The target was the hydrogenase maturation peptidase HycI from an unclassified Candidatus Bathyarchaeota archaeon, or possibly one domain of it, and the binder was a helical 71-residue miniprotein.

Target sequence: MMDSSLELHDQLYAWLKGCQRLVVIGIGNPLRGDDAIGLKVIQKLSRKIPENVRLLECGVIPENYFSKIEEFKPTHVLMIDAAHLNGEAGASRLISIEEIAGTALSTHTLPLSFLAEIIKQNIGADVKLLGIQPESVEFKEGLSPKLQEASRKIADLVMKVIKESFQDTASNEIRAKRFSC

Starting binder sequence: MSDEEEIREIAENFDRDDEASFEELAAFAVRVFREKGAKEMLRLLAVASEAMEADDFEELLRRLAEALRRR

The site on the target was a mostly helical patch, with hydrophobic Phe66, Phe114, Leu115 and Ile118, polar Glu63, Ser67, Glu117, Gln121 and Asn122, and the loop residues Leu110 and Pro111. All structures were predicted, and every outcome came from comparing modelled interfaces, with nothing measured. Each design was made from, and compared with, the best so far, called the working design. Mutations always refer to the binder.

The first design combined Ala38Gln with Arg71Thr. Ala38, in helix 3, lay against the target's Phe66 and Asn122, while the terminal Arg71 had no lasting contact. The predicted effect was negative. The binder could not be placed reliably, perhaps because glutamine was too long for the space alanine had filled.

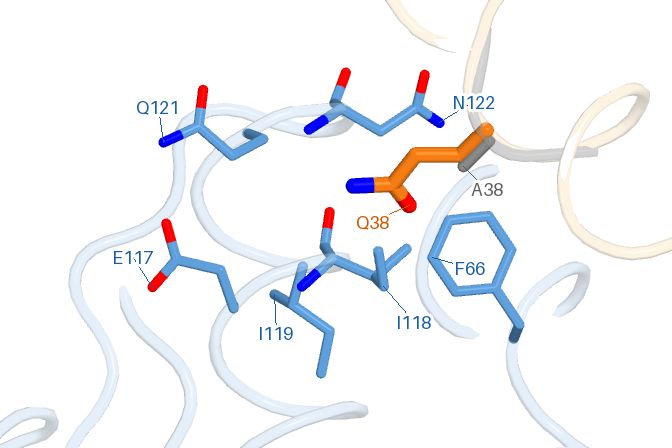
Ala38Gln overlaid on the earlier pose near target Phe66 and Asn122, with the old side chain gray, the new one orange and target residues blue. Here and below, any dashes link polar atoms that lie close in one sampled model; some don't hold up in repeat predictions, and the text doesn't count them.

Met41Tyr and Leu45Phe put two aromatic rings into helix 3, where Met41 had rested on the target's Phe114 and Ile118 and Leu45 had grazed Phe114. This design scored below the working design. Its pose was uncertain, and the rigid rings may have crowded a surface that suited flexible chains.

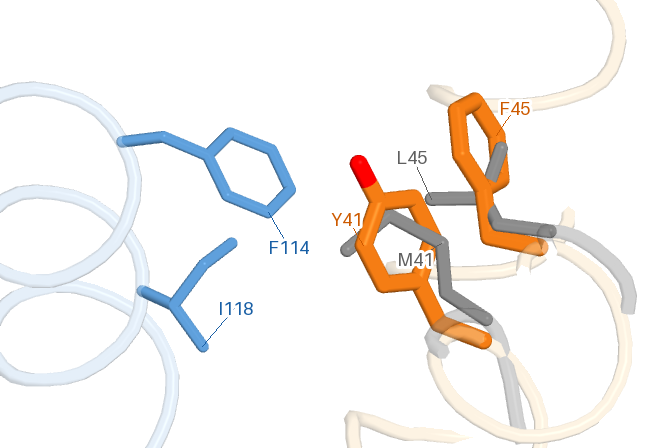
Met41Tyr and Leu45Phe overlaid on the earlier pose beside target Phe114 and Ile118.

Ala38Val with Met41Ile altered the residues facing the target's Phe66 and Asn122, and Phe114 and Ile118, respectively. The pair came out behind in the prediction, with no dependable binding mode. Both new residues branch next to the backbone, which could have hindered packing even though they were hydrophobic.

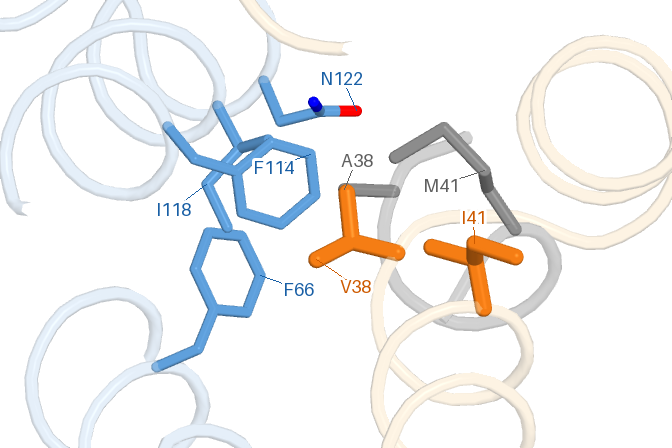
Ala38Val and Met41Ile with target Phe66, Phe114, Ile118 and Asn122.

Next came Phe33Val and Arg69Leu. Phe33, in helix 2, covered the target's Ile118, Gln121 and Asn122, and Arg69, in helix 4, lay against Glu117. Predicted affinity was lower, and the model settled on no clear pose. Valine probably lacked the reach of the ring, and leucine removed a positive charge beside an acidic residue.

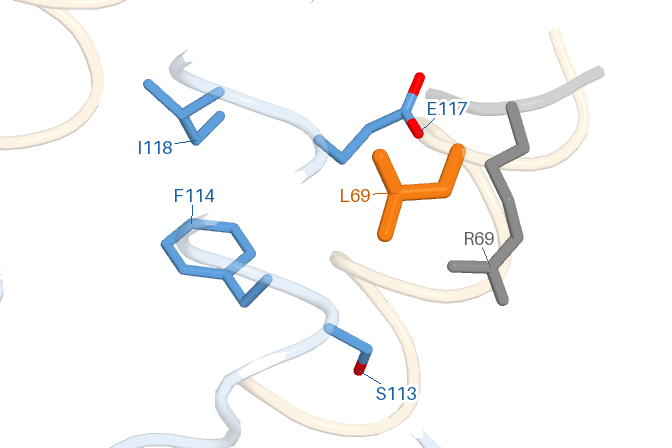
Arg69Leu overlaid on the earlier pose near target Phe114 and Glu117.

Leu61Phe and Leu68Tyr enlarged two residues of helix 4. Leu61 had touched the target's Leu110 and Phe114, while Leu68 had touched Glu117 and made a backbone hydrogen bond to Gln121. The result was a predicted loss. No trustworthy complex emerged, possibly because the added bulk held the helix away from the target.

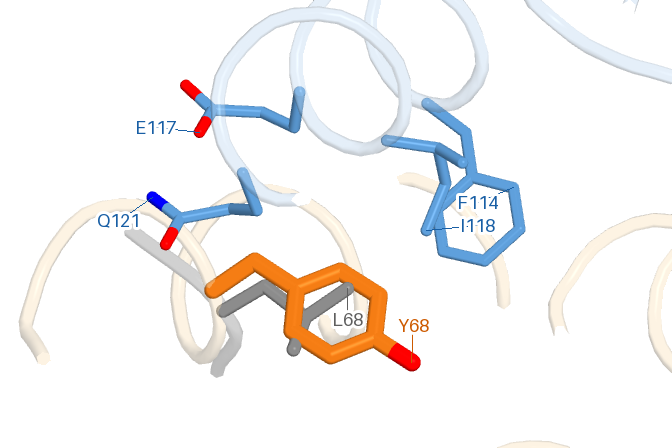
Leu68Tyr with target Phe114, Glu117, Ile118 and Gln121.

Leu68Pro changed the same neighbor of the target's Glu117 and Gln121, and Arg71Asn changed the free terminal residue. The design scored below the working design and had no well-defined placement. Proline lacks a backbone NH and may have distorted the end of helix 4.

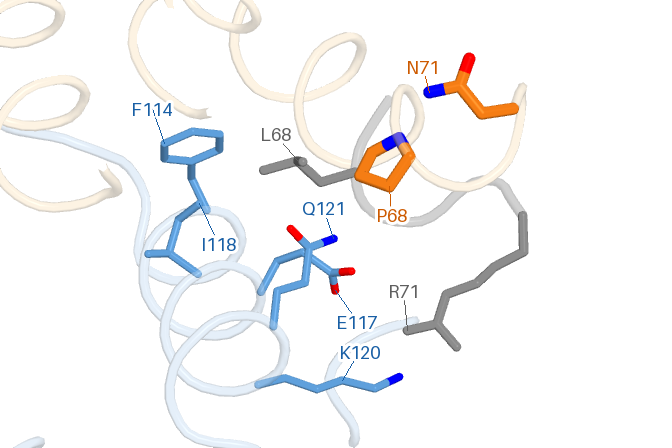
Leu68Pro and Arg71Asn near target Glu117 and Gln121.

Ala38Arg and Leu61Lys introduced positive charges where alanine had met the target's Phe66 and Asn122 and leucine had met Leu110 and Phe114. The predicted effect was negative, and the binder's position was unresolved. Burying either charge against these largely nonpolar surfaces would likely have been costly.

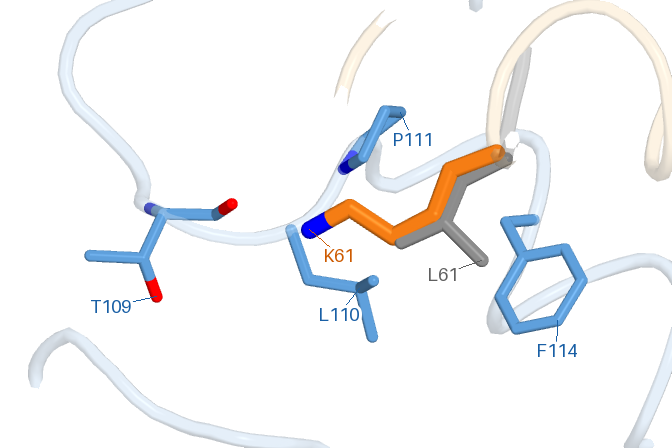
Leu61Lys overlaid on the earlier pose near target Leu110, Pro111 and Phe114.

Ala65Val was paired with Arg69Lys, at helix 4 positions touching the target's Phe114 and Glu117, respectively. Predicted affinity was essentially unchanged, and neither mutation was kept. Valine retained the Phe114 contact, whereas lysine only brushed Glu117. Either both were tolerated or their effects cancelled.

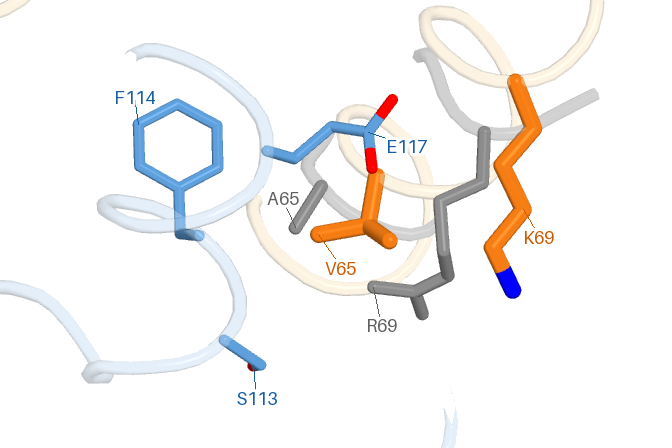
Ala65Val and Arg69Lys with target Ser113, Phe114 and Glu117.

Phe33Gln replaced the ring over the target's Ile118, Gln121 and Asn122, and Leu68Asp replaced the leucine against Glu117. This design came out behind in the prediction, without a credible pose. Aspartate may have been repelled by Glu117, and both mutations gave up hydrophobic surface.

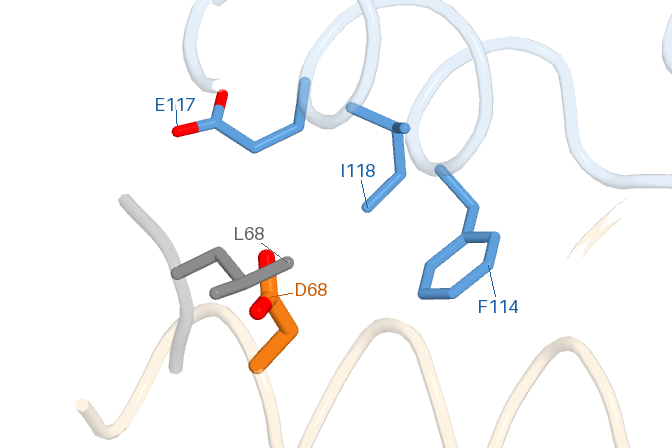
Leu68Asp with target Phe114, Glu117 and Ile118.

Phe33Arg and Ala38Gly changed two residues flanking the target's Asn122, which had also touched Ile118 and Gln121, and Phe66, respectively. A predicted loss followed, and the arrangement of the complex was uncertain. Arginine may have been a poor substitute for a compact ring, while glycine removed a methyl group and could have loosened helix 3.

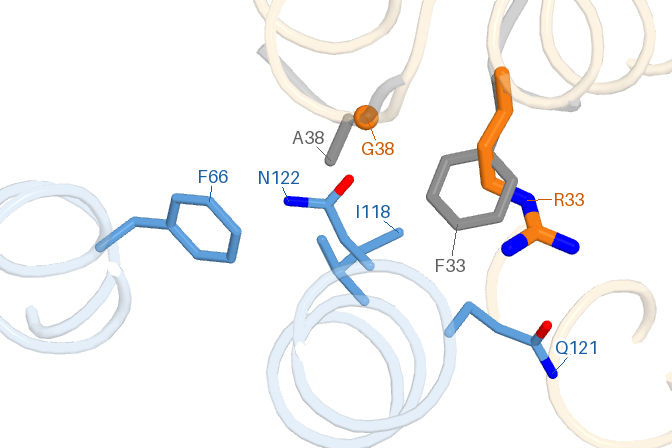
Phe33Arg and Ala38Gly overlaid on the earlier pose with target Phe66, Ile118, Gln121 and Asn122.

Phe33His was combined with Ala65Val, again changing the ring over the target's Ile118, Gln121 and Asn122 and the alanine on Phe114. The pair scored above the working design and was carried forward. His33 formed a hydrogen bond to Asn122, Val65 touched both Phe114 and Glu117, and the binder's Leu42 gained contacts with Phe66 and Ile118. Histidine may have suited this polar edge by offering a hydrogen bond while keeping a flat ring. Valine had brought no predicted gain alongside Arg69Lys, which pointed toward histidine, but neither mutation was tested alone.

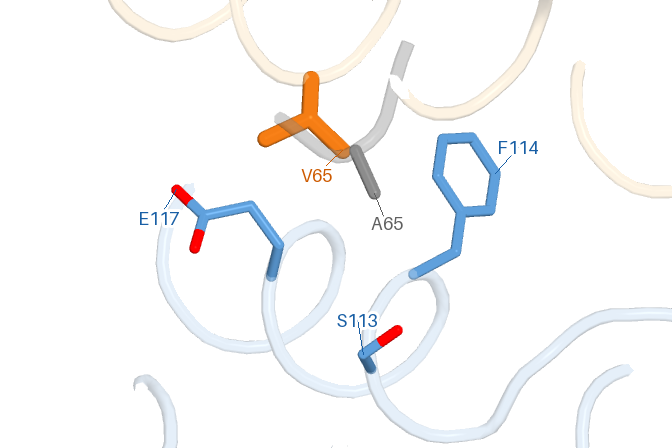
Ala65Val beside target Ser113, Phe114 and Glu117.

Glu58Leu and Arg69Met removed two charges from helix 4. Glu58 had no persistent target contact, whereas Arg69 now formed a salt bridge with Glu117. Predicted affinity was much lower, and no reliable pose remained. Losing the positive charge near Glu117 was a plausible cause, although an exposed leucine at 58 might have contributed.

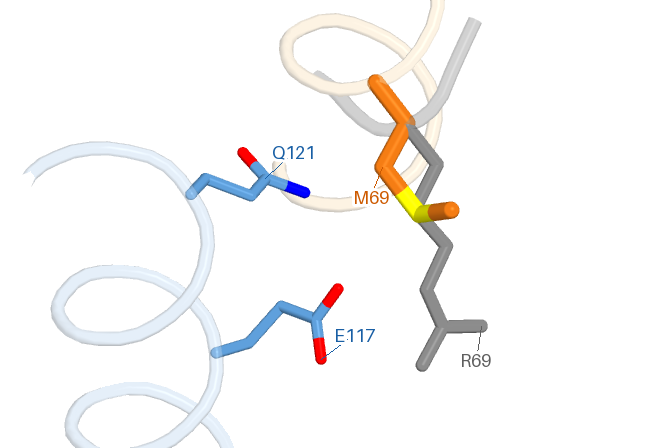
Arg69Met with target Glu117 and Gln121.

Ala38Pro and Lys39Ala changed adjacent residues at the start of helix 3. Ala38 had touched the target's Phe66 and Asn122, and Lys39 had lain against Ser67 and hydrogen-bonded to it. The design came out far ahead in the prediction and became the working design. Pro38 kept both contacts, while Ala39 left Ser67 and rested on Phe66. Proline is readily accommodated in a helix's first turn and may have stiffened this one, presenting a compact nonpolar surface to Phe66 together with alanine. Their separate contributions were unknown.

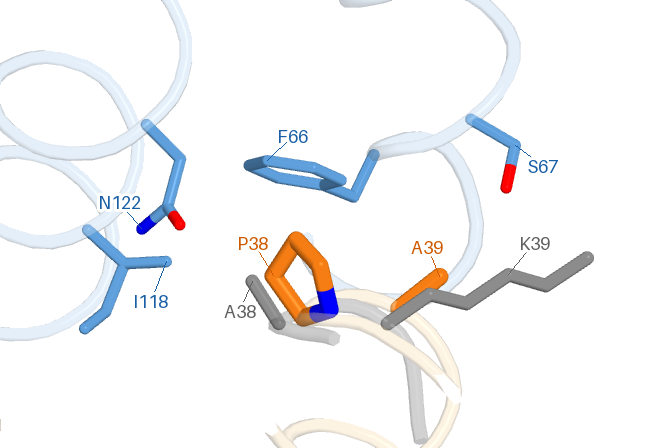
Ala38Pro and Lys39Ala with target Phe66, Ser67, Ile118 and Asn122.

Leu42Asn was made together with Arg69His. Leu42 sat centrally, against the target's Glu63, Phe66, Leu110, Phe114 and Ile118, while Arg69 only skimmed Gln121 in this model. The predicted effect was strongly negative, and the binder lost its defined position. A polar amide was probably ill suited to this hydrophobic center, and histidine would have supplied little positive charge near Glu117.

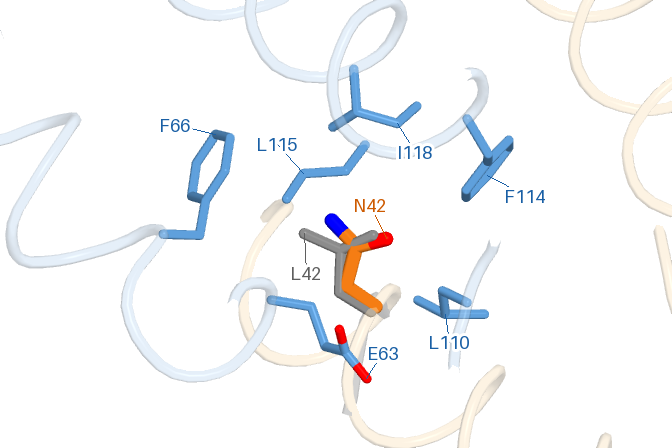
Leu42Asn overlaid on the earlier pose among target Glu63, Phe66, Leu110, Phe114 and Ile118.

Ala26Ile changed a helix 2 residue with no regular target contact, and Leu45Met changed one that lay on the target's Phe114. The outcome was a predicted gain, and both were retained. Ile26 made no steady contact either, Met45 only grazed Leu110, and the binder's Ala46 newly met Leu110. These contacts did not clearly explain the gain, which may have reflected repacking within the binder.

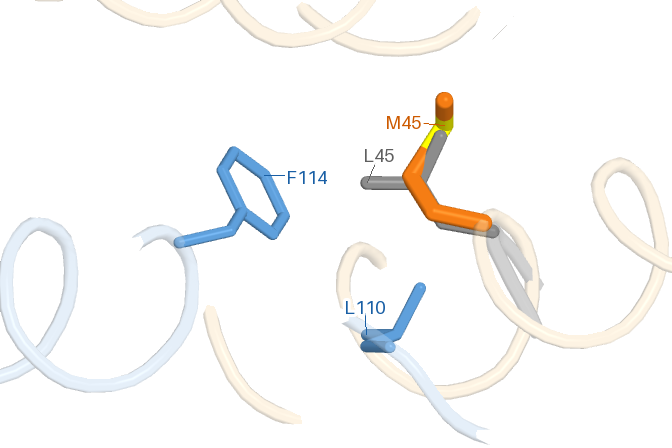
Leu45Met with target Leu110 and Phe114.

Val47Ala shortened a helix 3 residue that was clear of the target, and Arg69Lys replaced the arginine that, in this model, formed a salt bridge with Glu117. The design scored level with the working design and was set aside. Ala47 stayed clear, and Lys69 only lightly touched Glu117 and Gln121. This suggested that a nearby positive charge might suffice without a close salt bridge.

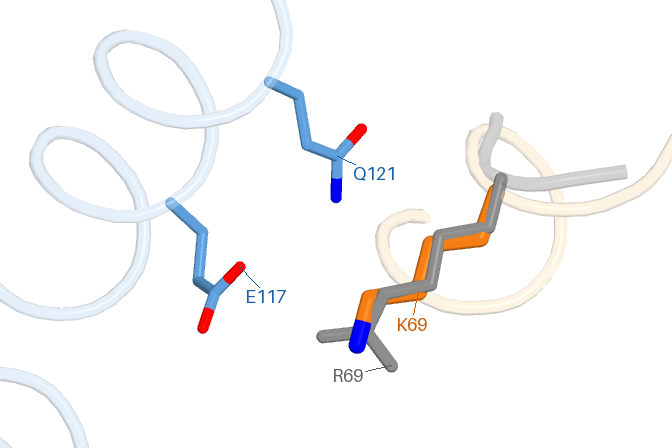
Arg69Lys with target Glu117 and Gln121.

Glu12Arg and Glu58His replaced acidic residues in helices 1 and 4, neither of which had a stable target contact. The predicted effect was neutral, and the working design stayed as it was. Both new residues remained off the interface, which probably explained the tolerance, although the binder's Val65 gained a backbone hydrogen bond to Gln121.

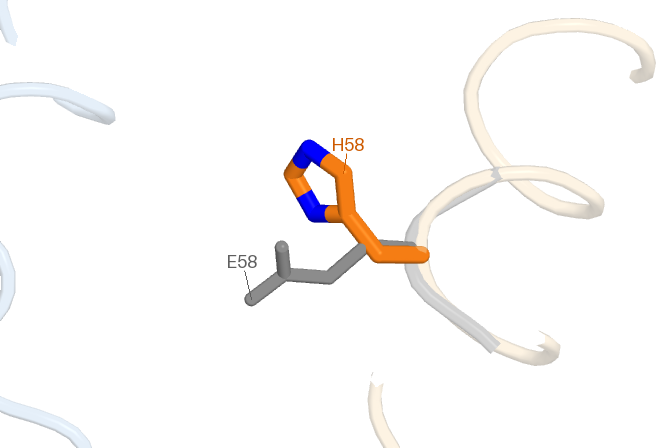
Glu58His, with no target residue close enough to be drawn.

The best design overall carried Ala26Ile, Phe33His, Ala38Pro, Lys39Ala, Leu45Met and Ala65Val. It scored far above the starting binder, and its interface was predicted with confidence.

Final binder sequence: MSDEEEIREIAENFDRDDEASFEELIAFAVRVHREKGPAEMLRLMAVASEAMEADDFEELLRRLVEALRRR

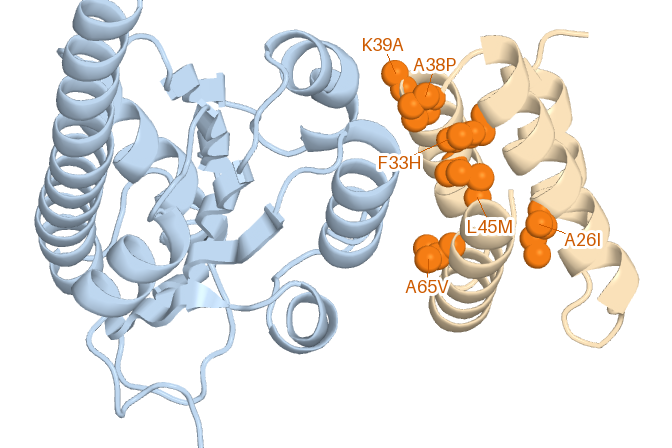
The final complex, with the target pale blue, the binder pale orange and the side chains that differ from the start shown as orange spheres.

Overall, the predictions favored a close-fitting hydrophobic face on binder helices 3 and 4. Leu42 lay at its center, with Met41 on the target's Ile118, Leu61, Leu64 and Val65 on Phe114, and Ala46 and Phe57 on Leu110. Compact nonpolar residues, Pro38 and Ala39, were favored against Phe66. At the polar edges, the models preferred histidine at 33, hydrogen-bonded to Asn122, and arginine or lysine at 69, near Glu117.

Changes to avoid, according to the predictions, were polar or charged residues at 42 and 61, aromatic rings at 41, 45, 61 and 68, and proline or aspartate at 68. Also disfavored were valine, glutamine or arginine at 33, any of those or glycine at 38, isoleucine at 41, and loss of the positive charge at 69. Because every design changed two residues, these preferences were inferences from pairs of mutations.